# Antibody side chains against a polyketide cyclase

Our target is a polyketide cyclase from a Bacteroidota bacterium: MKKDINQKWFFDHTPDKVWDYLTDPKLIAEWLMESDFQPVVGHEFKFTGSGDNCIYDGIAYCKVLDVDPFKHVSYSWRTGPGNGVITVHSVVSWTLTAKDNGTELELSHTGFTDIKDADAHREGWTQLGERFVNRLNEVYQNETTNT

We start from this antibody Fv, numbered sequentially along each chain: VH: DVQLQESGPSLVKPSQTLSLTCSVTGDSISDDFWSWIRKFPGNRLEYMGFVSNDGSTYYNPSLKSRISITRDTSKNQYYLDLNSVTTEDTATYYCANAGLEYWGQGTLVTVSA VL: DIVLTQSPATLSVTPGNSVSLSCRASQSVSPYLHWYQQKSHESPRLLIKYVSHLESGIPSRFSGSGSGTDFTLSINSVETEDFGMYFCQQSMERPLTFGGGTKLEIK

Computed backbone of the complex, before any changes:
Amino acid sequence: MKKDINQKWFFDHTPDKVWDYLTDPKLIAEWLMESDFQPVVGHEFKFTGSGDNCIYDGIAYCKVLDVDPFKHVSYSWRTGPGNGVITVHSVVSWTLTAKDNGTELELSHTGFTDIKDADAHREGWTQLGERFVNRLNEVYQNETTNT
Amino acid sequence: DVQLQESGPSLVKPSQTLSLTCSVTGDSISDDFWSWIRKFPGNRLEYMGFVSNDGSTYYNPSLKSRISITRDTSKNQYYLDLNSVTTEDTATYYCANAGLEYWGQGTLVTVSA
Amino acid sequence: DIVLTQSPATLSVTPGNSVSLSCRASQSVSPYLHWYQQKSHESPRLLIKYVSHLESGIPSRFSGSGSGTDFTLSINSVETEDFGMYFCQQSMERPLTFGGGTKLEIK
Repeated sequence: MKKDINQKWFFDHTPDKVWDYLTDPKLIAEWLMESDFQPVVGHEFKFTGSGDNCIYDGIAYCKVLDVDPFKHVSYSWRTGPGNGVITVHSVVSWTLTAKDNGTELELSHTGFTDIKDADAHREGWTQLGERFVNRLNEVYQNETTNT
Repeated sequence: DVQLQESGPSLVKPSQTLSLTCSVTGDSISDDFWSWIRKFPGNRLEYMGFVSNDGSTYYNPSLKSRISITRDTSKNQYYLDLNSVTTEDTATYYCANAGLEYWGQGTLVTVSA
Repeated sequence: DIVLTQSPATLSVTPGNSVSLSCRASQSVSPYLHWYQQKSHESPRLLIKYVSHLESGIPSRFSGSGSGTDFTLSINSVETEDFGMYFCQQSMERPLTFGGGTKLEIK
């Protein structure tokens, strides 16, 4: 198994709508995790699990590394056994490409030194991708119908 | 405390490759993205590009056929190579992290016959 | 490429007075606009990111404002240590670009 995670998802929505679900903490929390994310390079933030997460103490310690509005966002993803001790260092990168009437979203999660850590995260991202696509289709369809 | 230091030649001949090293202390280069910026005579600043944590790169399109940014995590260093230089590449070269929060002190490189 | 035009090119001021430095973008960049100071023989120093967010360790006499294409760096009660070059920089679109700078000098 590779240590790098690369996955692609397709949304029948514009890049700005997909971007909101990557960069607005309220919308991120609907499919991923609670956070104090801001699309500000150098901003330090955390993803915090809701009790069933598969990362060590339930916290990913992050710093925003790159922002290309509506096209790309990257942040460090550091985890460990607790109390701020970090034993796993990685980087999450999201790339958006407009395709026809929708958006192709690429996840790249790299920097793992142990394949066991990579495998654990790969399984999680596969499940989250399905949830993300389903959530976005559900929300925008309801909003279009009801408004 | 994160510190960055540029090193390399101060004089390069036209048509040659300009090669610089940035040495980083106080943090691992695997935890950030790392940039090169240059300042021309007359105070014009140009963002050149970055290298990511996994070695992937972004280059300013004005430089993309000539520029290479690489890294060596075992030395905690990253590098700039700029090919086929002309006198118009005379500038002070800075290394910096992705957020442009930490800068090296800069190194003047003169391109002259 | 997004062009940032700074004015004035040079601003002469007596210490204790307040000044405002202008940065105008060729298209909207809000809120992806940042300010740097560069003193003689030093590296650039990040002052303000994202229009108005003061970096840690930067004196509160510095402030930033603006939106869309028009942005301002303000220095209340200029001190002798503030003289030097000031650059704006945008990160709305790649490549990242800088303004041409404003030189703040003693009157």

Every structure and every effect on binding here is a computer prediction, not a measurement.

## Light Pro31→Met and light His53→Met

We begin with two methionines in the light chain, and the candidate ranks better than the start. Position 31 has no steady hold on the target before or after. At position 53, however, methionine settles against target Val40, where histidine made no lasting contact. A flexible, nonpolar side chain suits a valine, though we cannot divide the credit between the swaps. The gain comes despite heavy Asp31, Phe33 and Phe50 losing contacts with target His89, Val91 and Asp66, respectively. We keep both swaps.

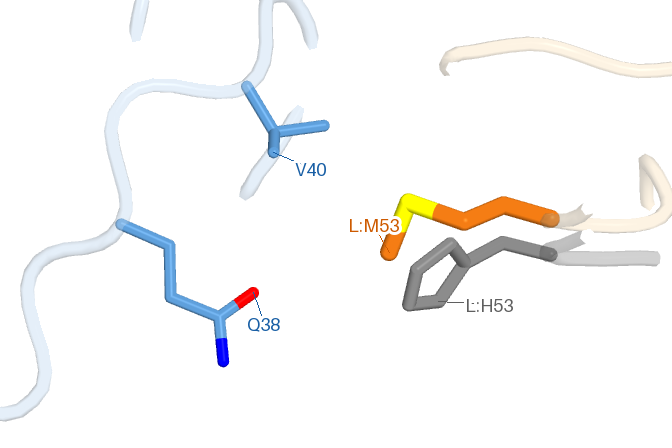
Light His53→Met near target Gln38 and Val40, with the old side chain gray, the new one orange and target residues blue. Dashes in these pictures mark polar contacts in a single prediction; the text counts only contacts that most of the models share.

## Heavy Ala98→His

This swap is expected to help. Alanine, in the third heavy-chain loop, only grazes target Leu65. Histidine reaches target Asp66, lies against it and forms a hydrogen bond. Giving that carboxylate a polar partner plausibly outweighs the contact light Met92 loses with target Phe70. His98 joins the running best.

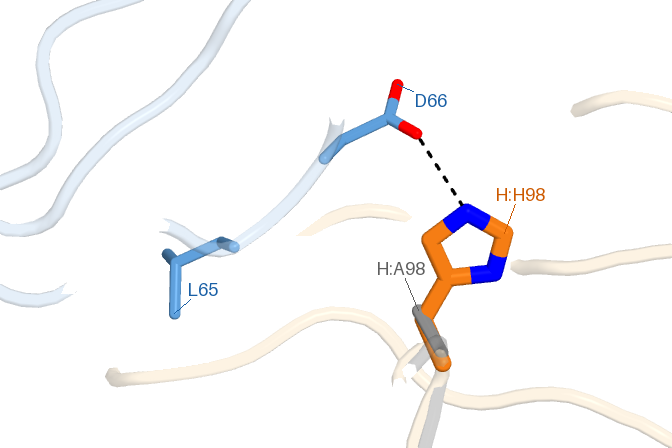
Heavy Ala98→His, with target Leu65 and Asp66.

## Heavy Asp32→Ala and heavy Phe50→Tyr

Together, these rank far worse than the running best. Asp32 rests on target Leu65, which the shorter alanine hardly reaches. Position 50 just brushes target Asp66 with either ring. We might suspect the loss of Asp32, which also pairs with target Lys63 in the starting model, but neither swap is isolated. We keep neither.

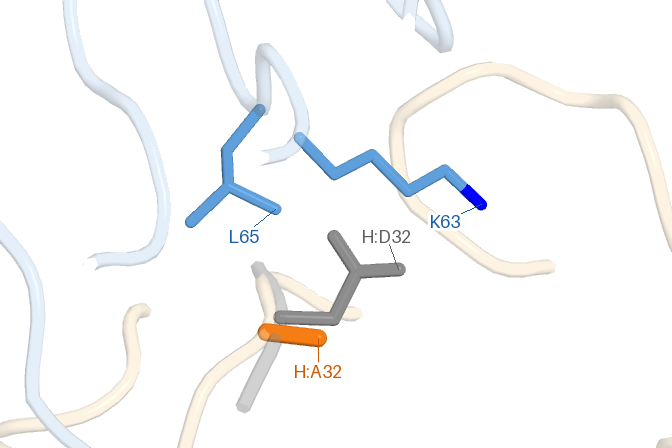
Heavy Asp32→Ala, with target Lys63 and Leu65.

## Light Lys49→Arg and light Tyr50→Phe

Here the ranking stays about level. Phenylalanine lacks the tyrosine hydroxyl and loses the hydrogen bond to the backbone of target Val41, but it still covers Val40 and adds Pro39. Next door in the framework, Arg49 leans on Val40 as lysine does and picks up a bond to that same backbone, perhaps compensating. Elsewhere, light-chain gains accompany heavy-chain losses. The running best stands.

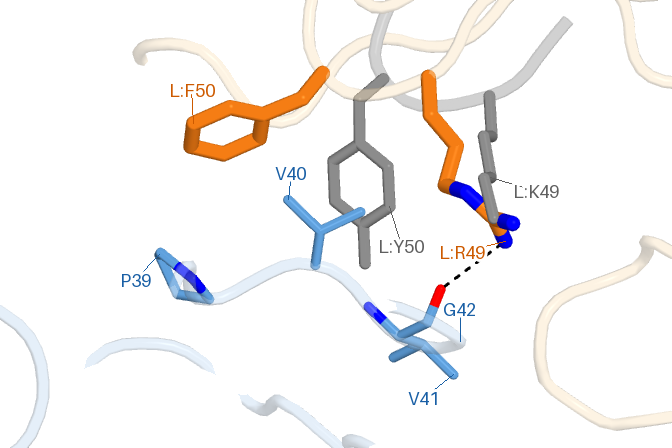
Light Lys49→Arg and Tyr50→Phe, with target Pro39, Val40, Val41 and Gly42.

## Heavy Asp31→Asn and light Arg94→Gln

Replacing these charges with amides is expected to hurt badly. Heavy position 31 is marginal either way, skimming target Leu65. Light Arg94, though, forms salt bridges with target Asp66 and Asp68, while neutral glutamine scarcely meets Asp68. Those lost bridges are the likelier cause, although this pair cannot prove it. Both swaps are dropped.

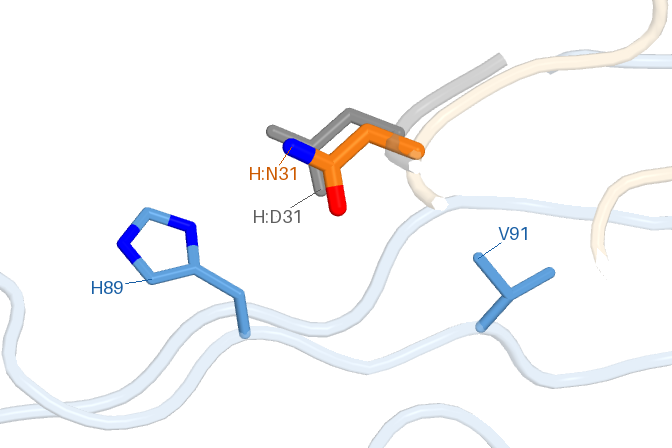
Heavy Asp31→Asn, with target His89 and Val91.

## Light Arg94→Tyr

With this swap alone, the candidate ranks far worse. The model no longer gives a reliable pose, so we cannot describe tyrosine's contacts. We can say that tyrosine, like glutamine, offers no positive charge to target Asp66 and Asp68. Both results suggest that this acidic patch needs one, and Arg94 stays.

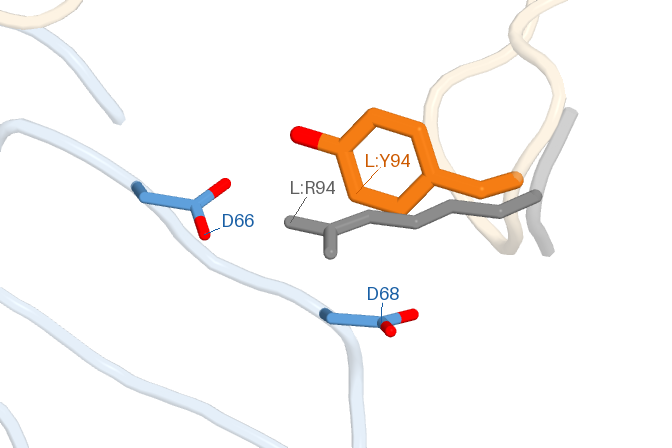
Light Arg94→Tyr laid onto the earlier design's pose, with target Asp66 and Asp68.

## Heavy Phe33→Arg

Arginine at this position is expected to hurt a great deal. Phenylalanine lies across target Leu65, Asp66 and Ser74. Arginine instead makes a salt bridge with Asp66 and hydrogen bonds to target His72 and Ser93. That looks attractive, but it gives up the packing on Leu65, and polar groups must shed water to make such bonds. Nonpolar cover probably matters more here, so we retain Phe33.

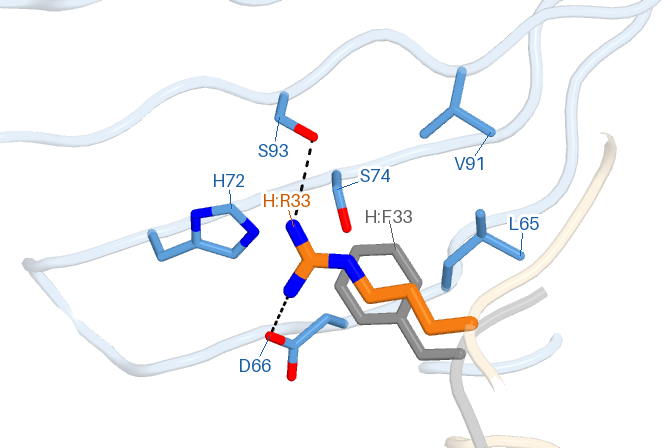
Heavy Phe33→Arg, with target Leu65, Asp66, His72, Ser74, Val91 and Ser93.

## Heavy Asp32→Tyr and heavy His98→Leu

This candidate ranks much worse. Leucine still touches target Asp66 but cannot hydrogen-bond to it as histidine does. Tyr32 trades the contact with target Leu65 for a hydrogen bond to Lys63, and heavy Glu101 loses its salt bridge to that lysine. Poorer partners for the target's charged residues could explain the fall, with either swap contributing. Neither is carried forward.

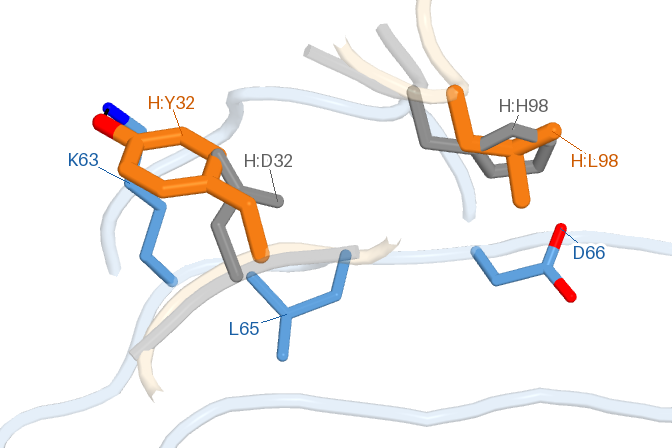
Heavy His98→Leu and Asp32→Tyr, with target Lys63, Leu65 and Asp66.

## Light Tyr50→Arg

The ranking gets far worse with this single swap. Tyrosine rests on target Val40 and bonds to the Val41 backbone; with arginine, the complex cannot be placed with confidence. A long, charged side chain may fit poorly at this nonpolar spot, but we have no new contacts to confirm that. The running best is unchanged.

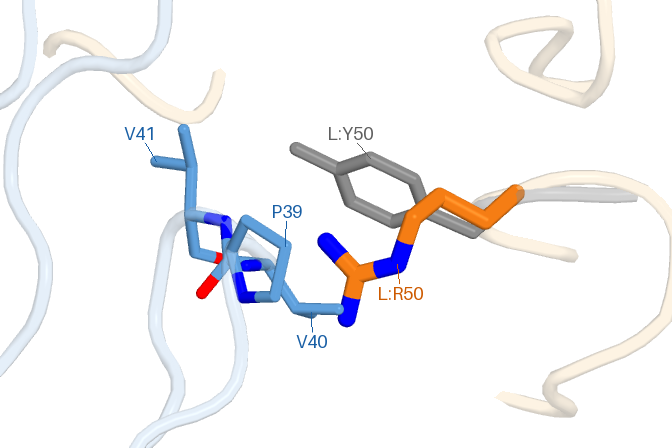
Light Tyr50→Arg laid onto the earlier design's pose, with target Pro39, Val40 and Val41.

## Heavy Asp32→Ile and light Tyr32→Phe

This pairing is expected to hurt. Light Phe32 preserves the ring's contact with target Pro69 and adds Val67. Heavy Ile32, however, finds no steady contact, and heavy Asn53 loses target Val91 and Thr110. Each replacement of heavy Asp32 so far has fared poorly, though always alongside another swap. We set this pair aside.

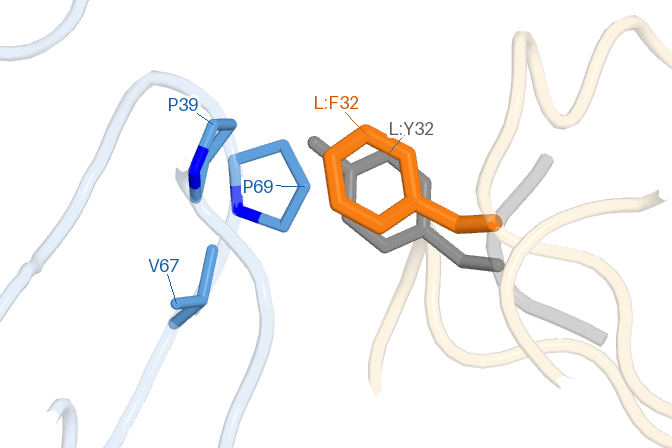
Light Tyr32→Phe, with target Pro39, Val67 and Pro69.

## Heavy Phe33→Leu and light Tyr50→Phe

These swaps leave the ranking essentially unchanged. Leu33 loses target Ser74 but holds on to Leu65 and Asp66, supporting the idea that this position needs nonpolar bulk, aromatic or not. Light Phe50 again covers target Pro39 and Val40 without the backbone bond, this time with no Arg49 to compensate. So that bond looks dispensable. We stay with the running best.

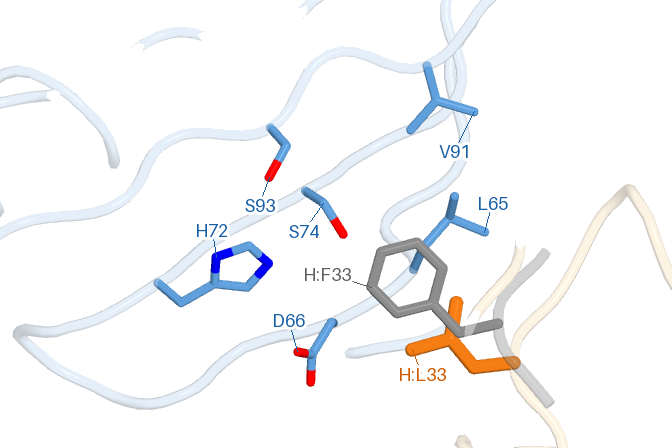
Heavy Phe33→Leu, with target Leu65, Asp66, His72, Ser74, Val91 and Ser93.

## Heavy Asp31→Asn and light Tyr32→Arg

A large drop in rank follows these swaps, and no dependable pose emerges. Beforehand, heavy Asp31 only skims the target, while light Tyr32 sits on target Pro69. Losing that ring-against-ring contact is a reasonable suspect. But Asn31 has now appeared in two poor candidates, so we cannot clear it. Both are discarded.

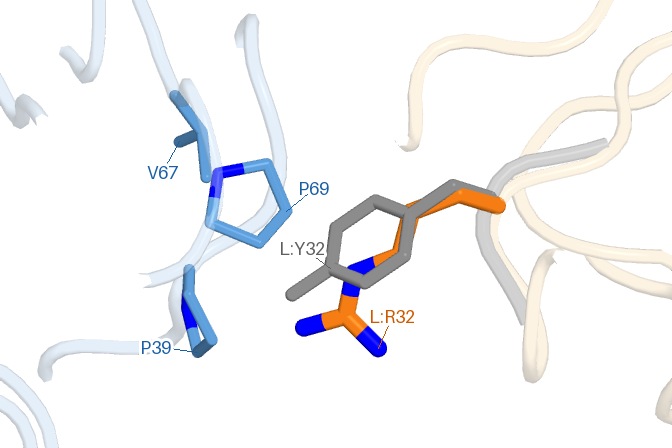
Light Tyr32→Arg laid onto the earlier design's pose, with target Pro39, Val67 and Pro69.

## Heavy Asn53→Thr and light Tyr50→Ser

The combination is expected to help. Thr53 keeps the contact with target Val91, which suits its methyl group, but loses the hydrogen bond to Thr110. Little Ser50 only glances off target Val40. Meanwhile, light Met53 gains target Gln38 and light Met92 regains Phe70, as heavy Phe33, Asp54 and Glu101 shed contacts. Smaller side chains may let the antibody settle differently, but similar shifts occur in candidates that rank level, so the contacts do not really explain the gain. Both swaps enter the running best.

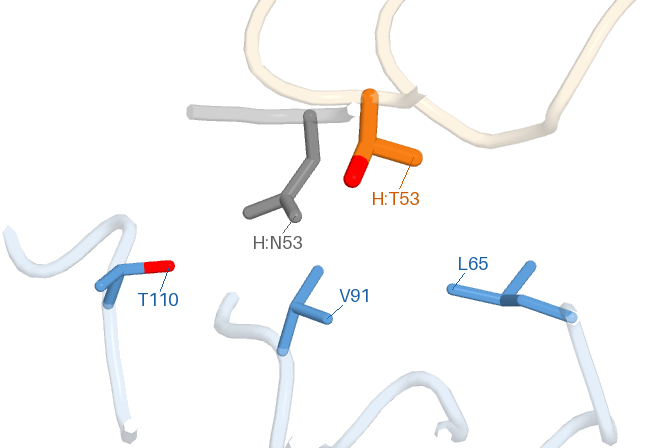
Heavy Asn53→Thr, with target Leu65, Val91 and Thr110.

## Light Ser50→Leu and light Met92→Leu

Against the updated running best, this candidate ranks worse. Leu50 adds packing on target Pro39 and Val40, but neighboring light Lys49 loses its hydrogen bond to the Val41 backbone. Leu92 keeps target Pro69 yet misses Phe70, which the longer methionine reaches. Either loss could be responsible, and we keep neither swap.

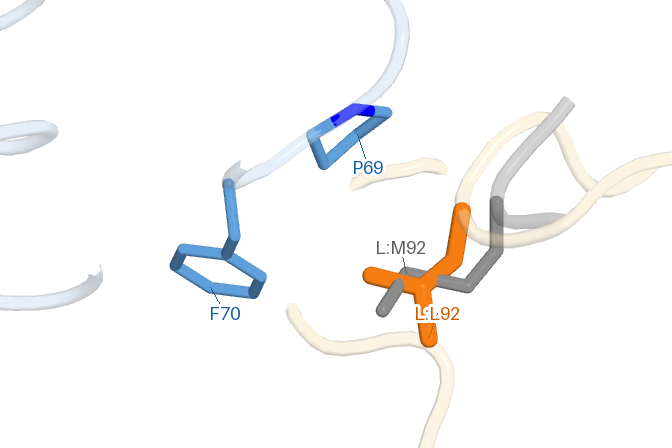
Light Met92→Leu, with target Pro69 and Phe70.

## What this target wants

The best design overall carries heavy Thr53 and His98 with light Met31, Ser50 and Met53. It ranks far better than the start, and its interface is predicted with confidence.

Here is its sequence: VH: DVQLQESGPSLVKPSQTLSLTCSVTGDSISDDFWSWIRKFPGNRLEYMGFVSTDGSTYYNPSLKSRISITRDTSKNQYYLDLNSVTTEDTATYYCANHGLEYWGQGTLVTVSA VL: DIVLTQSPATLSVTPGNSVSLSCRASQSVSMYLHWYQQKSHESPRLLIKSVSMLESGIPSRFSGSGSGTDFTLSINSVETEDFGMYFCQQSMERPLTFGGGTKLEIK

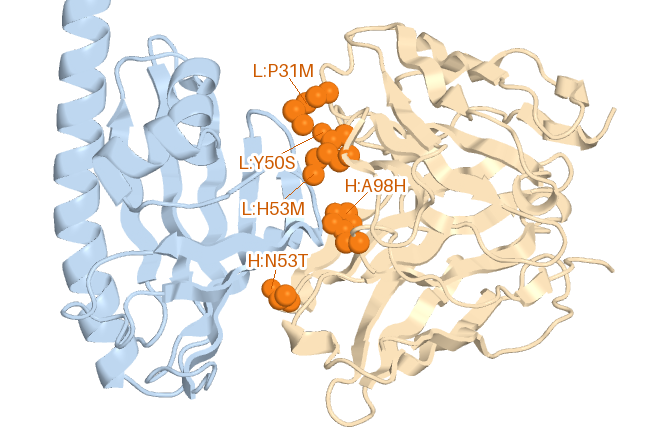
The whole final complex, with the target pale blue, the binder pale orange and side chains that differ from the start as orange spheres.

The predictions favor polar partners for the target's charges: arginine at light 94 for Asp66 and Asp68, histidine at heavy 98 for Asp66 and, less certainly, aspartate at heavy 32 for Lys63.

Around these, they favor close packing. Heavy 33 needs a nonpolar side chain over target Leu65, and heavy Thr53 meets Val91. A ring at light 32 and methionine at light 92 cover target Pro69, with the methionine extending to Phe70. Light Lys49 and Met53 hold the target's loop from Gln38 to Val41, where light 50 can stay small.

They argue against removing the charge at light 94, and against arginine at heavy 33, light 50 or possibly light 32. On this surface, extra contacts alone do not promise better predicted binding.